# Fitting an antibody to an acidic, helical face of a HigA antidote

A protein surface that mixes carboxylates with nonpolar side chains poses two chemical problems. Acidic groups need polar partners to replace the water they lose on burial, while nonpolar groups need neighbours of a complementary shape. Here an antibody Fv faces such a surface on an addiction module HigA family antidote from Bacteroidota. Every binding outcome below comes from scoring the interface of a predicted structure, so neither structures nor outcomes are measured.

Target sequence: MKRQMRNIHPGEILREEVIYANEISVTDAAEMLGISRQSLNKIIHEKSDITPEMSFRIAKVFGGTADIWANMQTKFNLQLAAEKTRELNLKPFDYKHSA

Starting Fv: VH: QVQLVQSGAEVKKPGASVKVSCKAFGYTSTNQLTHWVRQAPGQGLEWVGYIFSLDDLTRYAQKFQGRVTMTRDTSISTAYMELSRLRSDDTAVYYCARKNFLLFAPKELYWGQGTMVTVSS VL: DIQMTQSPSSVSASVGDRVTIACQASQSISSYLNWYQQRPGKAPQLLIYKASRLQSGVPSRFSGSGSGTDFTLTINSLQPEDFATYYCQQSYGSGRTFGGGTKLEIK

HC and LC mark the antibody's heavy and light chains, each numbered sequentially rather than by an antibody scheme. Every design is compared with the parent sequence, meaning the best one so far.

At the start, HC CDR-H2 lies against target D28, E31, M32 and V61. CDR-H3 reaches target A21, N22 and E23, along with the aromatic F62 and W69. The LC covers target Y20 and the loop carrying E23 and S25.

## CDR-H2 and CDR-L3 around target D28

With HC Y50W, predicted binding is improved. The tyrosine makes a hydrogen bond to target D28, whereas the tryptophan rests against both D28 and M32. Methionine's flexible, sulfur-containing side chain pairs well with aromatic rings, so the broader indole probably repays the lost hydrogen bond with better packing. HC W50 joins the parent sequence.

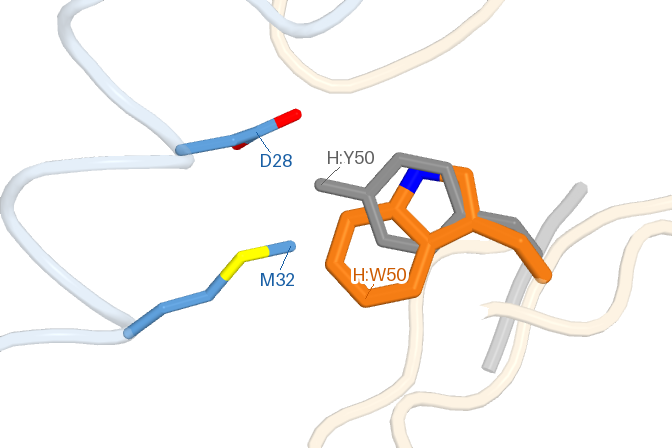
HC Y50W, with the old side chain in gray, the new one in orange, and target D28 and M32 in blue. Only one of the repeated predictions is pictured each time, with dashes for its possible hydrogen bonds; only those that persist from model to model count as bonds in the text.

HC L57Y, further along CDR-H2, is predicted to weaken binding. Leucine lies against target E31 and M32, and tyrosine keeps that packing while adding a hydrogen bond to the E31 backbone. Elsewhere, HC K99 gains packing with target A21, and LC R53 loses it with target Y20. These contacts do not clearly explain the result, a reminder that an added hydrogen bond need not be a net gain. Leucine stays.

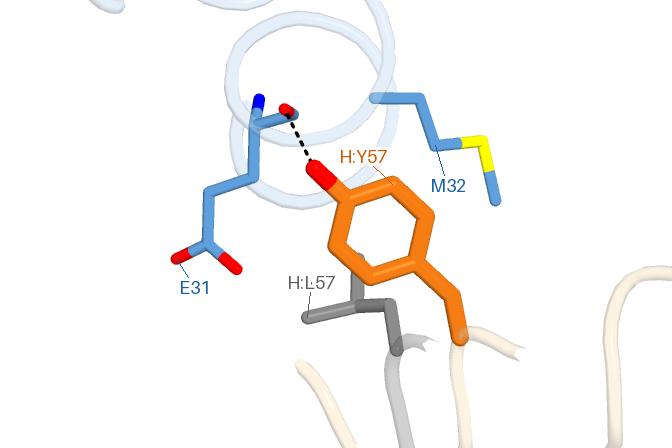
HC L57Y beside target E31 and M32.

In CDR-L3, LC S94M reduces predicted binding and is set aside. Serine only grazes target D28, and the longer methionine merely brushes T27 and D28. A flexible, nonpolar chain may have little to gain at this polar edge, although such faint contacts leave the cause uncertain.

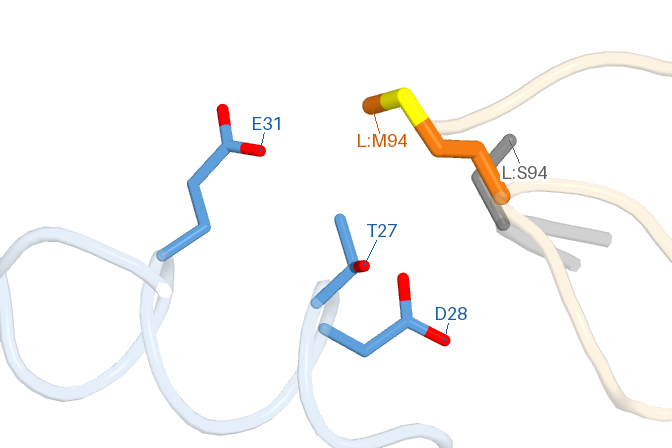
LC S94M near target T27, D28 and E31.

## CDR-H3 around target N22

Predicted affinity decreases with HC K99D. The lysine forms a salt bridge with target E23, hydrogen-bonds to the A21 backbone and lies along N22. Aspartate has no consistent contact with the target, and the antibody is modelled in a different pose. A short, negative side chain can neither pair with glutamate nor donate to a backbone carbonyl, which plausibly accounts for the loss. The parent sequence keeps lysine.

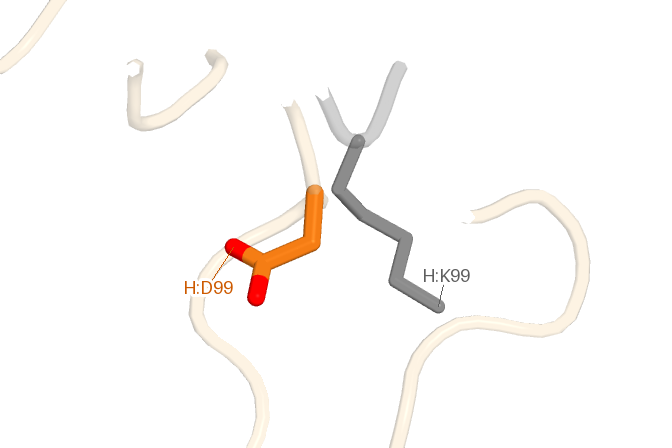
HC K99D, with the old binder laid onto the new pose.

With HC F101L, predicted binding is much stronger. Phenylalanine contacts target N22 and F62. Leucine retains these partners, also reaches M32, and hydrogen-bonds to N22 through its own backbone. Its neighbours gain too: HC L102 settles against target F62, HC L103 forms a backbone-to-backbone hydrogen bond with that same residue, and HC K107 hydrogen-bonds to target N22.

In exchange, the salt bridge from HC K107 to target E17 disappears, as does the packing of HC L54 with target K60 and of LC N34 with target E23. A reasonable inference is that the smaller, branched side chain lets the whole loop seat more snugly. HC L101 is carried forward.

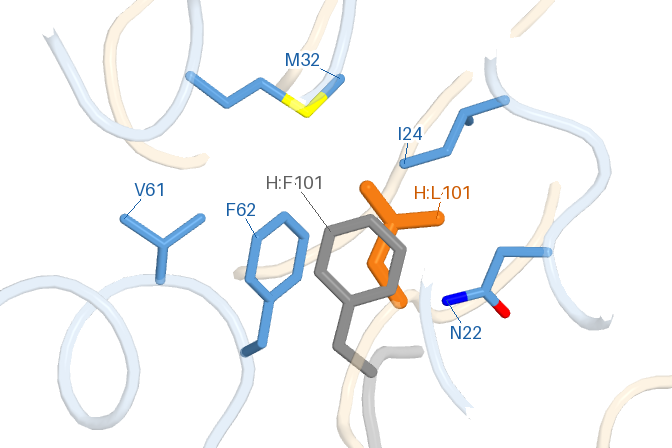
HC F101L among target N22, I24, M32, V61 and F62.

## The target loop from E23 to S25

The LC G93H design is inferior by the score, so glycine remains. Both residues hydrogen-bond to target S25 through their backbone, and the contacts therefore offer no explanation. Glycine tolerates backbone angles that other residues find costly, which might matter in this part of CDR-L3.

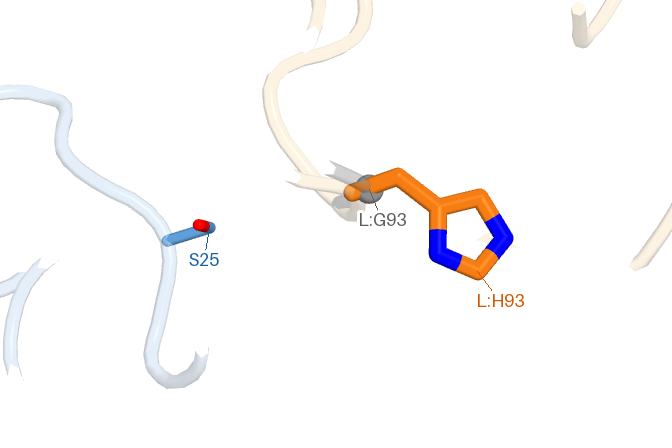
LC G93H next to target S25.

The framework mutation LC Y49E weakens predicted binding. Tyrosine lies against target Y20 and A21, whereas glutamate sits against E23, bringing like charges together. New contacts appear, including hydrogen bonds from LC N34 to target E23 and from LC K50 to the target Y20 backbone, but HC K99 loses its hydrogen bond to target A21 and its packing with N22. Repulsion and the missing aromatic surface probably outweigh the gains. Tyrosine is retained.

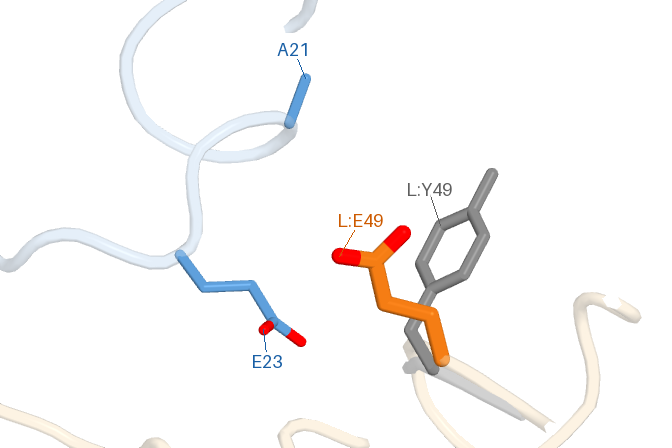
LC Y49E near target A21 and E23, with the old binder laid onto the new pose.

For HC K99E, predicted binding is greatly reduced, and the mutation is dropped. Lysine engages target A21, N22 and E23, but with glutamate the antibody cannot be placed reliably, so no new contacts can be interpreted. As with aspartate, the likely trouble is an acid replacing the positive partner of target E23.

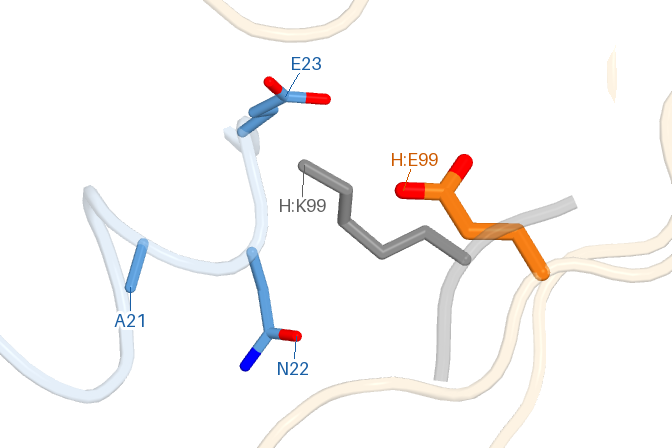
HC K99E with target A21, N22 and E23.

## The heavy chain around target E31 and M32

HC L57R leaves predicted binding essentially unchanged. Arginine keeps leucine's contact with target E31 and adds a hydrogen bond to its backbone, but no longer touches M32. It forms no salt bridge, despite the nearby acid. The gain and loss appear to cancel, and the parent sequence stays as it is.

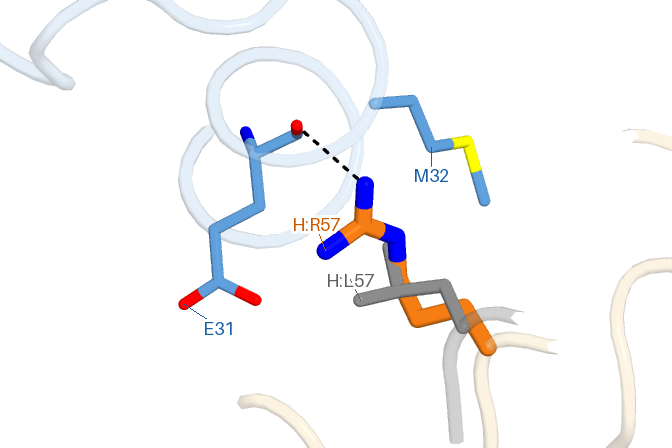
HC L57R beside target E31 and M32.

With HC L57K, predicted affinity increases. Lysine also gives up target M32 and lies along E31 without a salt bridge. Meanwhile HC W50 gains a hydrogen bond to target D28, while LC Y36 loses its hydrogen bond to target E23 and LC R53 its packing with target Y20.

A positive charge may suit this acidic helix, but charge alone cannot be the answer, since arginine brings no benefit. The added hydrogen bond at HC W50 may be part of the difference. HC K57 enters the parent sequence.

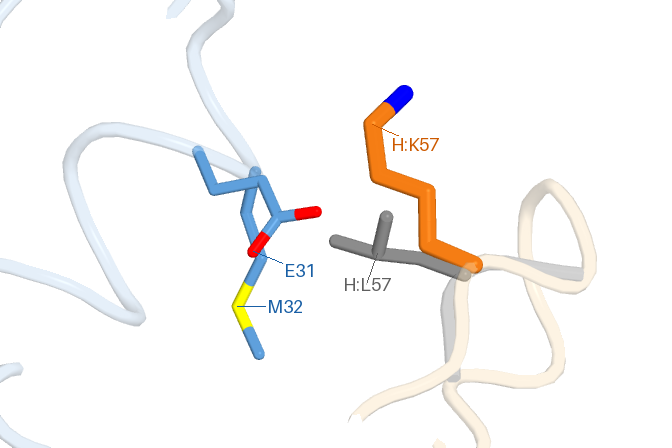
HC L57K beside target E31 and M32.

HC L101Y is predicted to weaken binding sharply. Tyrosine touches target N22, I24 and F62, but lacks leucine's contact with M32 and its backbone hydrogen bond to N22. HC W50 also parts from target M32, HC L102 leaves target F62, and HC K107 loses its hydrogen bond to target N22. Much of what arrived with leucine is thus undone. Both aromatic residues tried here fare much worse than leucine, suggesting that a ring hinders the seating of the loop. Leucine is kept.

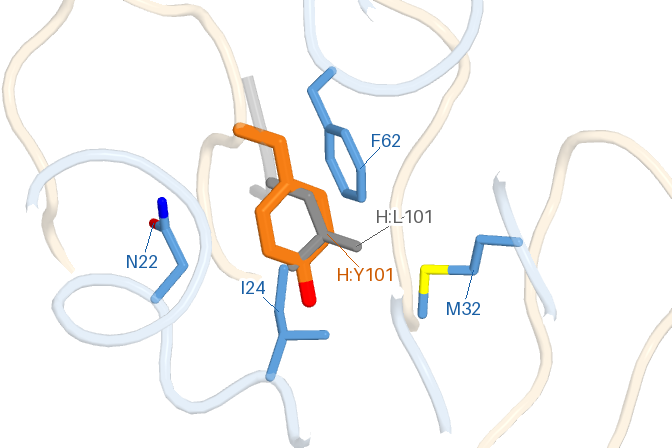
HC L101Y among target N22, I24, M32 and F62.

## Both chains along the helix from target D28 to M32

Predicted binding is weaker with LC R96P. Arginine links separate parts of the site, hydrogen-bonding to the target E23 backbone and forming a salt bridge with D28. Proline makes no lasting contact. Adjustments elsewhere, such as HC L54 meeting target K60 and HC L103 meeting target E17, do not make up the difference. Proline has neither charge nor a hydrogen-bond donor, which probably explains the decline, and arginine stays.

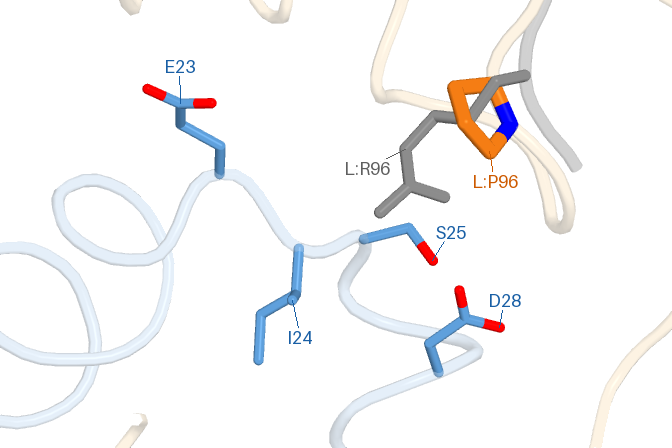
LC R96P with target E23, I24, S25 and D28.

The HC F52I design is about level with the parent sequence by the score. Phenylalanine spans target M32 and V61, while isoleucine reaches only M32. Other losses include the salt bridge from HC R59 to target D28, and gains include packing of HC L54 with target K60 and of LC Y49 with target E23. The interface seems able to absorb a smaller hydrophobic residue here, but without a benefit the mutation is not adopted.

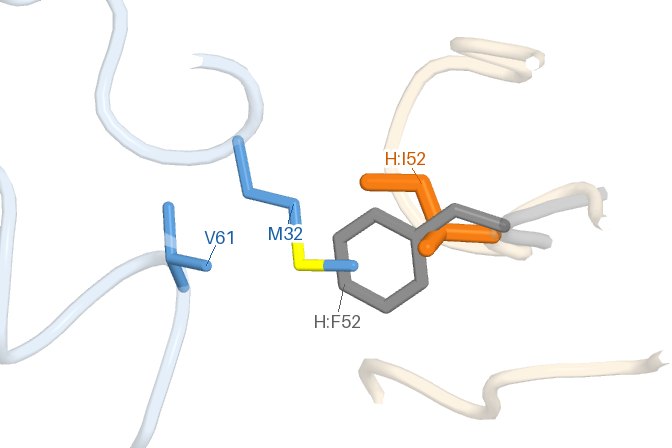
HC F52I near target M32 and V61.

HC W50S causes a large decrease in predicted affinity. Tryptophan covers target D28 and M32 and hydrogen-bonds to D28, whereas serine has no stable contact. A new salt bridge from HC K57 to target E31 and a restored hydrogen bond from LC Y36 to target E23 fail to compensate. Together with the tyrosine comparison, this suggests that the position needs reach and a broad packing surface. Tryptophan remains.

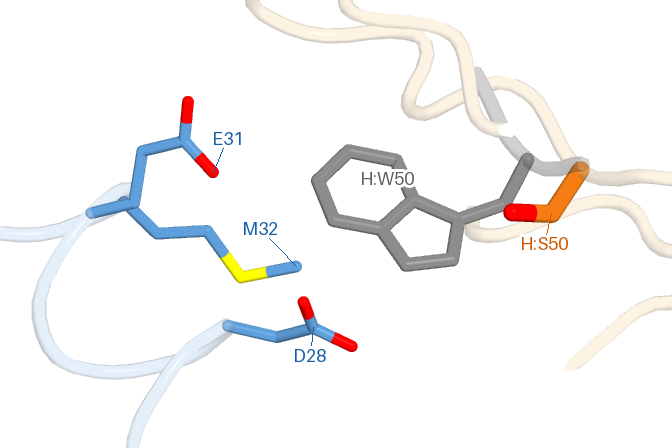
HC W50S with target D28, E31 and M32.

## The stretch from target E16 to E23

With HC K99Y, predicted binding is much weaker. Tyrosine rests against target N22 and E23 and hydrogen-bonds to E23, but the salt bridge and the bond to the A21 backbone are gone. HC L101 also loses its hydrogen bond to target N22 and its contact with M32, and HC L102 leaves target F62. LC N34 and LC Y36 gain hydrogen bonds to target E23, yet neutral donors seem a poor substitute for lysine's positive charge on a slender chain. Lysine is again retained.

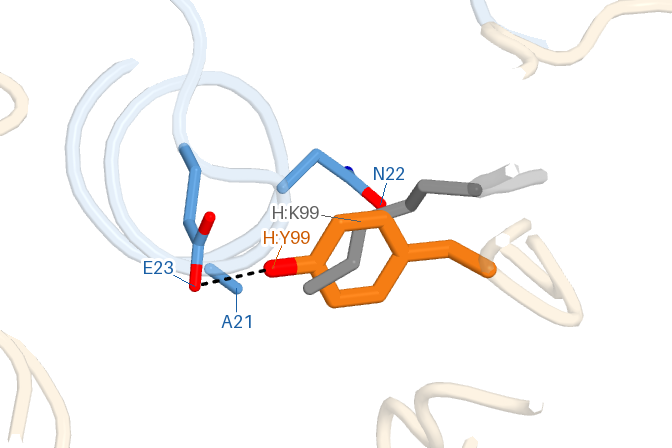
HC K99Y with target A21, N22 and E23.

LC R53S, in CDR-L2, makes no appreciable difference to predicted binding. Arginine's salt bridge with target E16 is lost, and serine finds no regular partner, but LC K50 takes over the pairing with E16. A neighbour of the same charge can apparently cover the loss. The parent sequence is left unchanged.

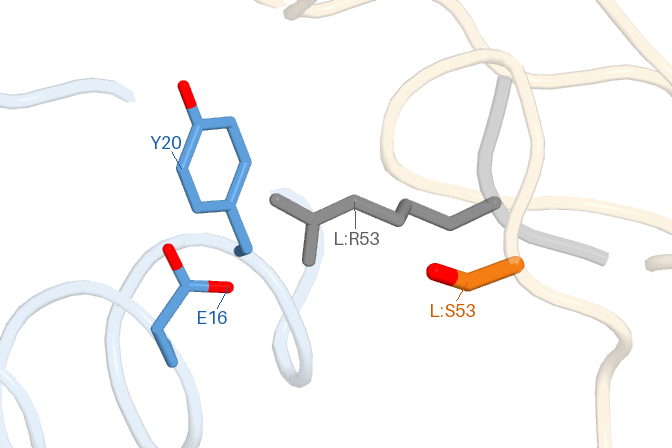
LC R53S near target E16 and Y20.

## The whole interface

The best design combines HC Y50W, HC F101L and HC L57K. Its predicted binding is much stronger than that of the starting Fv, and its interface is modelled with confidence.

Final Fv: VH: QVQLVQSGAEVKKPGASVKVSCKAFGYTSTNQLTHWVRQAPGQGLEWVGWIFSLDDKTRYAQKFQGRVTMTRDTSISTAYMELSRLRSDDTAVYYCARKNLLLFAPKELYWGQGTMVTVSS VL: DIQMTQSPSSVSASVGDRVTIACQASQSISSYLNWYQQRPGKAPQLLIYKASRLQSGVPSRFSGSGSGTDFTLTINSLQPEDFATYYCQQSYGSGRTFGGGTKLEIK

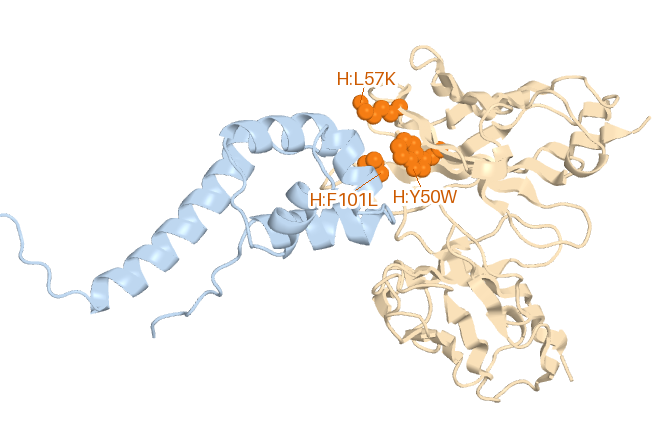
The final complex, with the target in pale blue, the binder in pale orange, and side chains that differ from the start as orange spheres.

The predictions favor a binder built around HC positions 50, 99 and 101. HC 50 does best with a broad aromatic, tryptophan, covering target D28 and M32. HC 99 calls for lysine, which pairs with target E23 while donating to the A21 backbone. HC 101 prefers a branched aliphatic, leucine, among target N22, M32 and F62, with the neighbouring loop residues also engaged.

Around this core, the predictions favor lysine at HC 57 beside target E31, arginine at LC 96 between target E23 and D28, tyrosine at LC 49 against target Y20, and the small glycine and serine at LC 93 and 94. HC 52 tolerates isoleucine, and LC 53 tolerates serine with LC K50 nearby. The changes to avoid are acidic residues near target E23, aromatic rings at HC 57, 99 or 101, and short side chains at HC 50 or LC 96 that no longer reach the target.